The target is a DUF7587 domain-containing protein from Phytophthora.

Target sequence: MPSTTSNLVAQFECTEDQVPERLYRVRYSGNQSLKARVKPAFKSEGDFKQAVEQHLTWCSCERTPFVSLFANKDHAGTWAQRLLEHGYHDVVLLEVDASRLGSLFCVRDLVNRQGVHTTLSERMYEDEFLVLRKIPRRSVLDKTVVSLDSVTEEETASYHSSDSEATRDGDTELSRSFCALHVDGHP

Starting binder sequence: MSEEIKKFAEEAKKVLEKGPNISDEEIKEIFAKFLEVLSKVLGFEDEDLEGMKKANLSEMLKLLKNFVEEVEEKIEEKGYVSPSDFDEAQFFR

This is the structural model for those sequences.
């Protein structure tokens, strides 16, 4: 007999046509884990939705049974680059085979059709998926160590010379969007 | 910028400490200042703030509490807070 938790998972999980082929996750010095720290235990629809809402609450440190992945590689890559620029290390972009994941939930669907509430803007969650409990190691197809030096051999030499200048000179679009992050002299 | 974040967090904390005595108007007023900090100091674009602008009073209080707690944690850990400390909050869950 399926448990109450299993029934609720089945109720909310993606249909086959909602599942992208590839999903992406960034690992870095502050968060290396592919496993949620809380076991799924849902006694009602309300419990499930509350756990999702908690997971989608900006600036929350409360643990949930979900792990986020993103369908847009460029979205994940942009965040990886930002982490490097702000001093995090061991930044790795993971490419994940979605067909090898367990229960998967489409955040846009949960918010738009299932009554989940969030204060995140749509562009923050439009490509977000939640996997229950963990990303299995066998689902990871590729790992790319992300660095400012990960370019061709020719650009590696030029890159070293321009690294300090380009970061400050690359002020235009990125600096304008996150000017306060770079201007206060954060090491 | 670090000073601006810290000053706002202190102001927000005083409002939050009123507990059940906080009026709806006080919540909305401090939340409007919060959105200004997110925009001017943390670099949020108007599109990024659309979800927060629709927050109900309970959600406003939760966002404010989370922000104050994060600011206090970073100050305790390293003695200051900067805009980049909020990249994890925006990005990773």
């Amino acid at each position: 007999m399926p448990s109450t938790t299993s029934n609720l998972v089945a109720q909310f999980e993606c249909t086959e046509d909602q599942v992208p082929e590839r999903l992406y996750r960034v690992r870095y010095s502050g968060n290396q884990s592919l496993k949620a720290r809380v076991k799924p235990a849902f006694k009602s629809e309300g419990d499930f939705k509350q756990a999702v809402e908690q997971h989608l609450t900006w600036c929350s440190c409360e643990r949930t049974p979900f792990v986020s992945l993103f369908a847009n590689k460029d979205h994940a890559g942009t965040w990886a680059q930002r982490l490097l620029e702000h001093g995090y290390h061991d930044v790795v972009l993971l490419e994940v085979d979605a067909s090898r994941l367990g229960s998967l939930f489409c955040v846009r669907d949960l918010v738009n059709r299932q009554g989940v509430h969030t204060t995140l803007s749509e562009r923050m969650y439009e490509d977000e998926f939640l996997v229950l409990r963990k990303i299995p190691r066998r689902s990871v197809l590729d790992k790319t160590v992300v660095s400012l030096d990960s370019v061709t051999e020719e650009e590696t030499a030029s890159y070293h010379s321009s690294d300090s200048e380009a970061t400050r000179d690359g002020d235009t679009e990125l600096s304008r969007s996150f000017c306060a992050l770079h201007v206060d002299g954060h090491p | 910028m670090s000073e601006e974040i810290k000053k706002f967090a202190e102001e927000a904390k005083k409002v939050l400490e009123k507990g059940p005595n906080i009026s709806d108007e006080e919540i909305k007023e401090i939340f409007a200042k919060f959105l200004e900090v997110l925009s001017k100091v943390l670099g949020f674009e108007d599109e990024d703030l659309e979800g927060m602008k629709k927050a109900n009073l309970s959600e406003m209080l939760k966002l404010l509490k989370n922000f104050v707690e994060e600011v206090e944690e970073k100050i305790e850990e390293k003695g200051y807070v900067s805009p980049s400390d909020f990249d994890e909050a925006q990005f990773f869950r």

All structures and binding changes described here are computed predictions, not laboratory measurements.

## Trial 1

Problem: Binder L42 has no steady target contact, D48 forms a salt bridge with target R123 and touches M124, and binder S84 rests on target H86. Do L42->A, D48->S and S84->I tend to improve or spoil binding?

Solution: They tend to spoil predicted binding, so the starting design remains the current lead. I84 reaches target W79, R82, H86 and Y88, but S48 replaces the salt bridge with hydrogen bonds. Losing that charge pair may contribute.

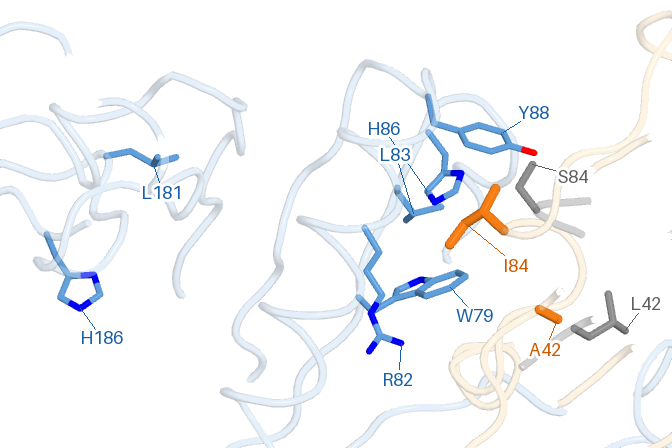
S84->I and L42->A are shown with target W79, R82, H86 and Y88, with old side chains gray, new ones orange and target residues blue. Each close-up shows one of several predicted models, with close polar atoms joined by dashes; the text follows the consensus of the predictions, so the two can differ.

## Trial 2

Problem: Binder G51, in helix 3, just grazes target T119, L120 and S121. Is G51->L at least as good as the current lead?

Solution: No, it is predicted to fall far short. No reliable pose emerges, perhaps because leucine needs more room than this target loop allows.

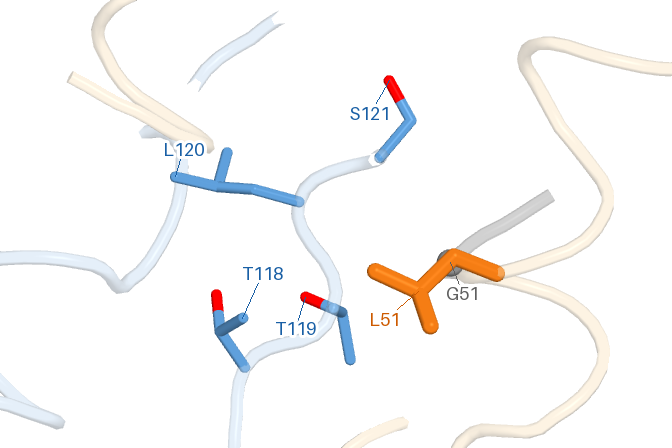
G51->L is overlaid on the earlier pose beside target T119, L120 and S121.

## Trial 3

Problem: Binder loop residue E45 pairs with target R123, and binder E70, in helix 4, touches target C59. How would E45->D and E70->Q change the interaction?

Solution: They are predicted to strengthen it, and both are kept. Each residue retains its partner in a shifted pose, so the contacts do not explain the gain.

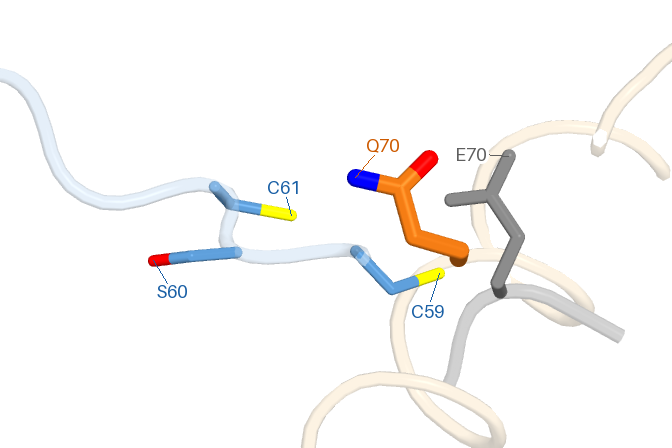
E70->Q is shown with target C59, S60 and C61.

## Trial 4

Problem: In binder helix 4, N66 touches target C59 and S60, while E73 has no steady partner. The binder's terminal R93 meets target H55 and forms a salt bridge with E128. Do N66->S, E73->S and R93->E help or harm binding?

Solution: They greatly harm predicted binding and are dropped. The pose is uncertain. Repulsion between the new glutamate and target E128 is plausible, though its effect is not isolated.

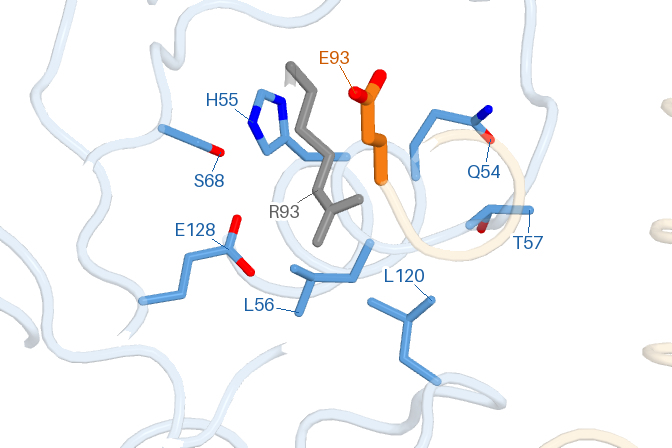
R93->E is overlaid on the earlier pose near target H55, S68 and E128.

## Trial 5

Problem: Binder L63, in helix 4, lies against target W58 and T119, and binder R93 contacts target H55 and E128. Does a variant with L63->H and R93->T at least match the current lead?

Solution: No, its predicted binding is far weaker, with no dependable pose. A more polar neighbor for target W58, the missing positive charge near E128, or both could be responsible.

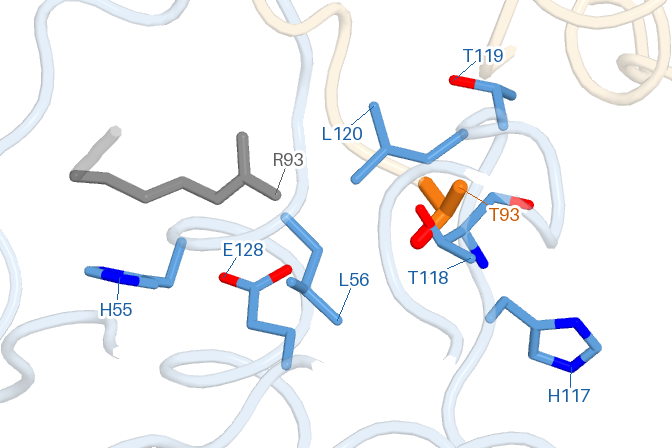
R93->T is overlaid on the earlier pose near target H55, L56 and E128.

## Trial 6

Problem: Binder D87, in helix 5, hydrogen-bonds to target H86. What would D87->V do to the interaction?

Solution: It strengthens the modelled interaction and joins the current lead. V87 contacts target W79, R82 and H86, and the shifted pose adds hydrogen bonds from binder S84 and E88 to target H86 and Y28, respectively. This largely aromatic patch seems to prefer a compact, uncharged side chain.

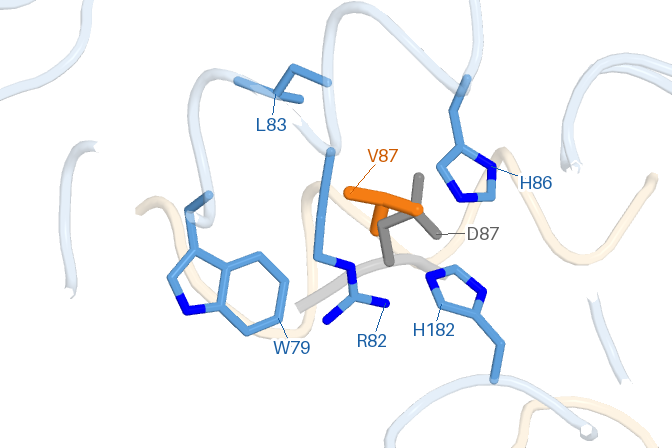
D87->V is shown with target W79, R82 and H86, with the old binder overlaid on the new pose.

## Trial 7

Problem: Binder K40 has no steady partner. In the binder's loops, F44 touches target W58, and F91 touches target F70, H75, A76 and W79. Do K40->Q, F44->E and F91->Y improve or spoil binding?

Solution: They spoil predicted binding badly and are discarded. Y91 hydrogen-bonds to the target V26 backbone, but E44 leaves target W58, and binder D45 and D48 lose their salt bridges to target R123. Replacing an aromatic neighbor of W58 with a charge is a likely contributor.

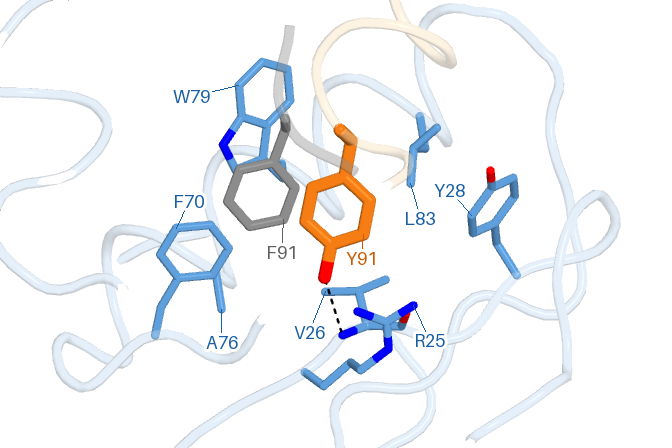
F91->Y is shown with target V26, F70 and W79.

## Trial 8

Problem: Binder E47, in helix 3, forms a salt bridge with target R123. Does E47->P clear the bar set by the current lead?

Solution: No, it is predicted to miss by a wide margin. P47 touches target M124, and the charge pairs rearrange, with binder D45 and D48 losing their bridges to target R123 and binder E50 gaining one. Proline's rigid backbone may distort this segment.

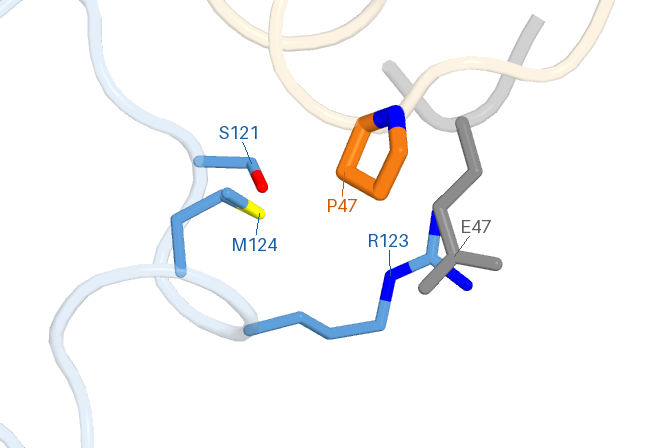
E47->P is shown with target S121, R123 and M124, with the old binder overlaid on the new pose.

## Trial 9

Problem: Binder K78 and S82 lack steady contacts, while F91 sits against target F70, H75, A76 and W79. How would K78->R, S82->A and F91->M change the interaction?

Solution: They are expected to weaken it and are not kept. Of those partners, M91 retains only W79, suggesting that a flexible chain fills this pocket less well than a ring.

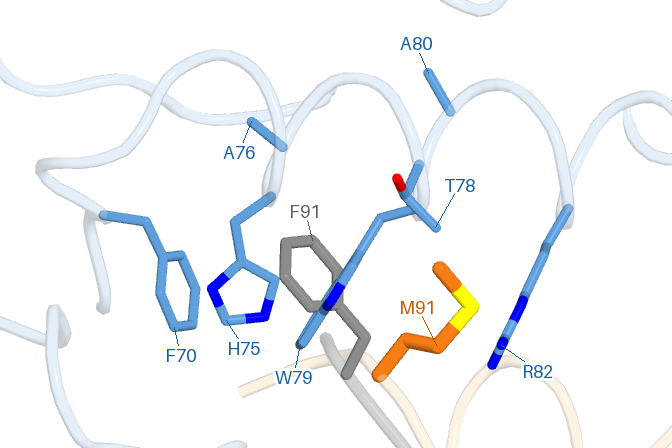
F91->M is shown with target F70, H75, A76 and W79.

## Trial 10

Problem: In binder helix 2, F34 leans on target W58, and K40 has no steady partner. Do F34->Y and K40->R help or hurt binding?

Solution: They hurt predicted binding, so the current lead stands. Y34 only brushes W58, and in the shifted pose binder V87 and Q90 lose contact with target W79. The added hydroxyl may fit poorly in the nonpolar cluster around W58.

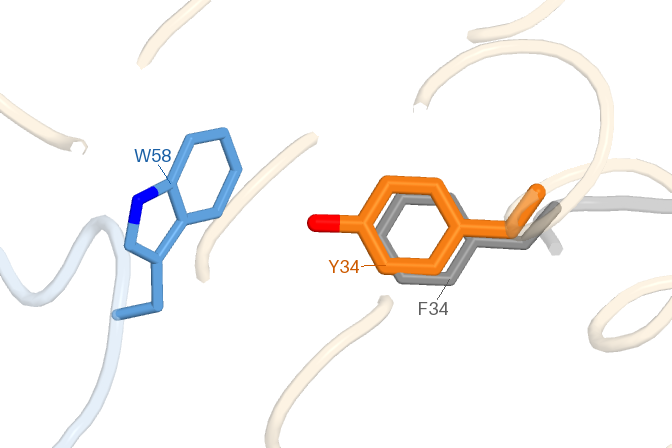
F34->Y is shown with target W58.

## Trial 11

Problem: Binder E47 pairs with target R123. In binder helix 5, E88 hydrogen-bonds to target Y28 and touches target Y88, while A89 meets target W58 and C59. Do E47->A, E88->V and A89->Y at least equal the current lead?

Solution: Yes, they are predicted to surpass it, and all are kept. A47 still touches R123 without the salt bridge, and binder V88 and Y89 keep their predecessors' neighbors. Better nonpolar packing against the target's rings may help, but no single mutation can take the credit.

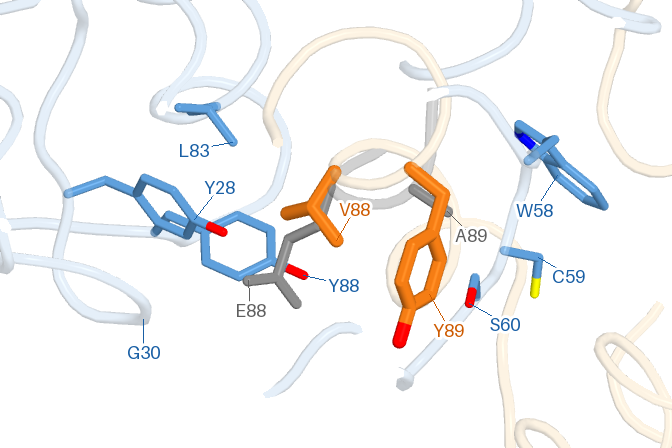
A89->Y and E88->V are shown with target Y28, W58, C59 and Y88.

## Trial 12

Problem: Binder E59, in helix 4, hydrogen-bonds to target H117 and touches T119. In the binder's tail, F92 contacts target V26, Y28, W79 and L83. How would E59->D and F92->D affect the interaction?

Solution: They strengthen the computed interaction, and both carry forward. D59 keeps the same partners, while D92 forms a salt bridge with target R25 and hydrogen bonds with Y28 and N31. These polar contacts may more than repay the lost ring.

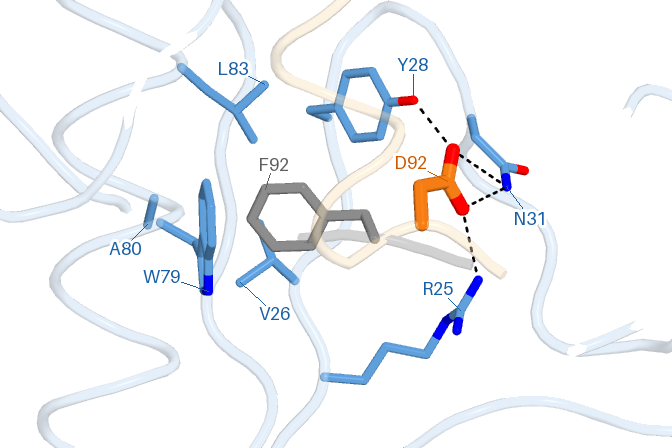
F92->D is shown with target R25, Y28, N31 and W79.

## Trial 13

Problem: Binder K74, in helix 4, makes no lasting target contact. Does K74->I tend to improve or spoil binding?

Solution: It seems to do neither in the prediction and is not adopted. I74 reaches target F178, outside the main site, but that contact apparently adds little.

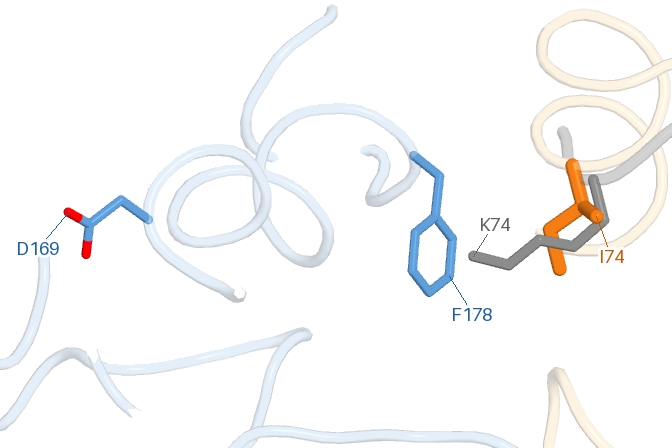
K74->I is shown with target D169 and F178.

## Trial 14

Problem: Binder F67, in helix 4, rests on target W58, and binder V87 touches target R82, H86 and Y88. Do F67->L and V87->T hold up against the current lead?

Solution: Yes, they roughly match its predicted binding, without replacing it. L67 only skims target W58 and C59, but binder L42 now reaches W58. T87 contacts target W79 and R82 and hydrogen-bonds to H86. Threonine is uncharged and shaped like valine, and gains may offset losses.

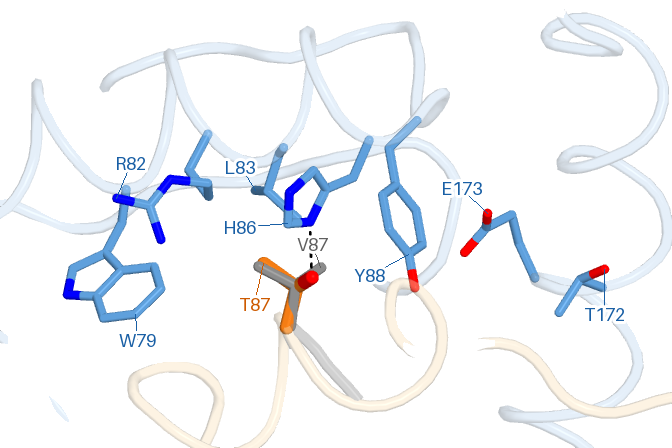
V87->T is shown with target W79, R82, H86 and Y88.

## Trial 15

Problem: Binder Y89, in helix 5, lies against target W58 and C59. How would Y89->I change the interaction?

Solution: It is predicted to weaken it, so tyrosine stays. I89 touches the same residues, but binder N66 loses its hydrogen bond to the target W58 backbone. Isoleucine branches close to the backbone and may fit here less well than a flat ring.

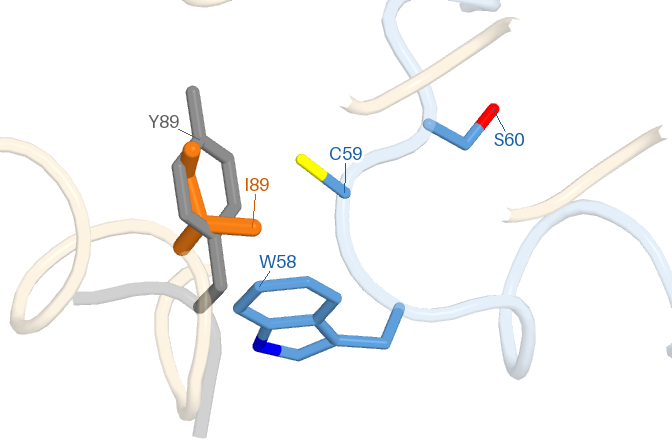
Y89->I is shown with target W58, C59 and S60.

## Trial 16

Problem: Binder M52, in helix 3, touches target W58 and shares a backbone hydrogen bond with T119. Binder F91 contacts target V26, Y28, F70, W79 and L83. Do M52->F and F91->Y help or harm binding?

Solution: Predicted binding is about the same, and neither is kept. F52 preserves methionine's contacts, while Y91 stays against target F70 and W79 and hydrogen-bonds to the V26 backbone. Tyrosine thus seems tolerable, which points toward F44->E as the main liability in trial 7.

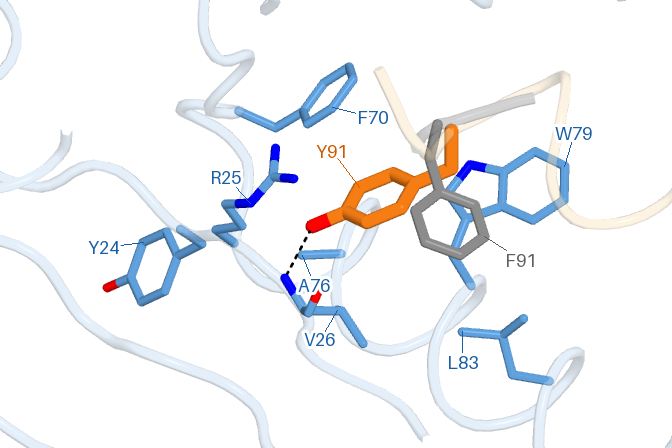
F91->Y is shown with target V26, F70, A76 and W79.

## Trial 17

Problem: Binder L63 touches target W58 and T119, and binder F86, in helix 5, touches target W58 and C59. Is a variant with L63->D and F86->Y at least as good as the current lead?

Solution: No, its predicted binding falls far short. D63 hydrogen-bonds to T119 and Y86 keeps C59, but both lose W58, as do binder F34 and L38. Added polarity probably disrupts the cluster around this tryptophan.

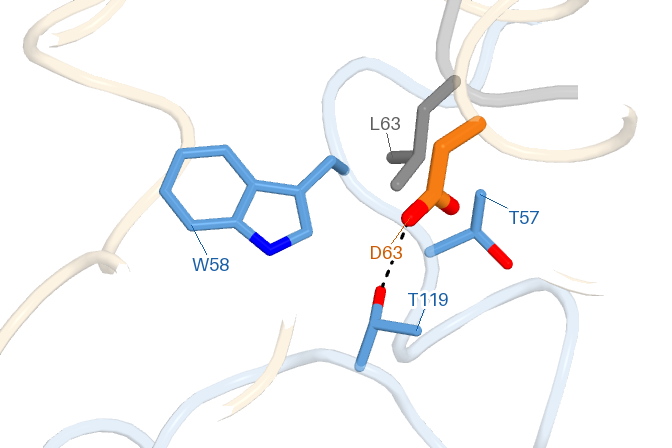
L63->D is shown with target T57, W58 and T119.

## Trial 18

Problem: Binder D45 pairs with target R123, and binder D59 contacts target H117 and T119. What would the reversions D45->E and D59->E do to the interaction?

Solution: They likely would not change it, according to the prediction, so both aspartates stay. The glutamates keep the salt bridge to R123 and the hydrogen bond to H117. Either acid seems to serve, hinting that E70->Q and F92->D mattered more in their respective trials.

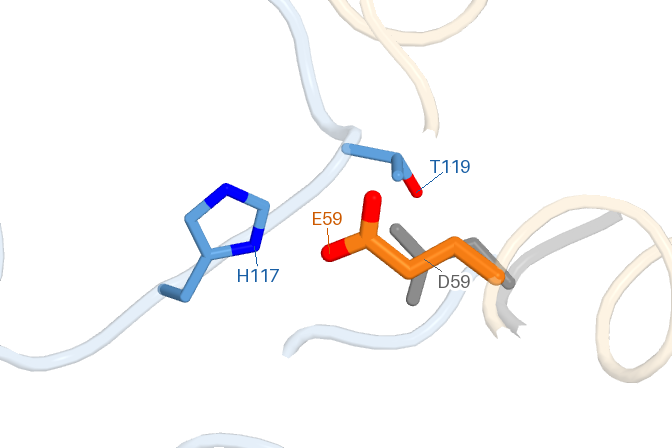
D59->E is shown with target H117 and T119.

## The resulting design

The best design comes from trial 12 and carries E45->D, E47->A, E59->D, E70->Q, D87->V, E88->V, A89->Y and F92->D. Its interface is confidently modelled, and its predicted binding is far better than the starting design's.

Final binder sequence: MSEEIKKFAEEAKKVLEKGPNISDEEIKEIFAKFLEVLSKVLGFDDADLEGMKKANLSDMLKLLKNFVEQVEEKIEEKGYVSPSDFVVYQFDR

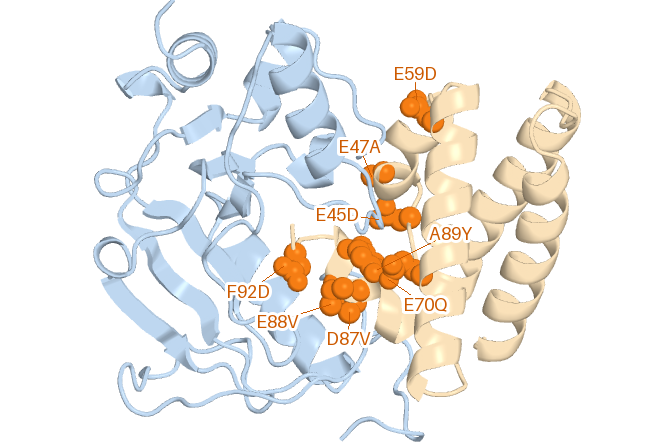
The whole final complex shows the target in pale blue and the binder in pale orange, with side chains that differ from the start as orange spheres.

## What this target wants

The predictions favor a hydrophobic cradle for target W58, built from binder F34, L38, F44, M52, L63, F67, F86 and Y89. Variants with nonpolar swaps at 52 or 67 hold level, whereas those adding polarity at 34, 44, 63 or 86 fare worse, although each carries other mutations too. At 89, tyrosine is preferred to isoleucine.

Near target W79 and H86, they favor a compact, uncharged residue at binder position 87 and an aromatic ring at 91. The favored polar contacts come from binder acids at 45 and 48 facing target R123, at 59 facing target H117 and at 92 facing target R25, along with binder R93 facing target E128.

Binder position 47 can do without its charge, but the predictions argue against proline there, and against replacing the glycine at 51 with something as bulky as leucine.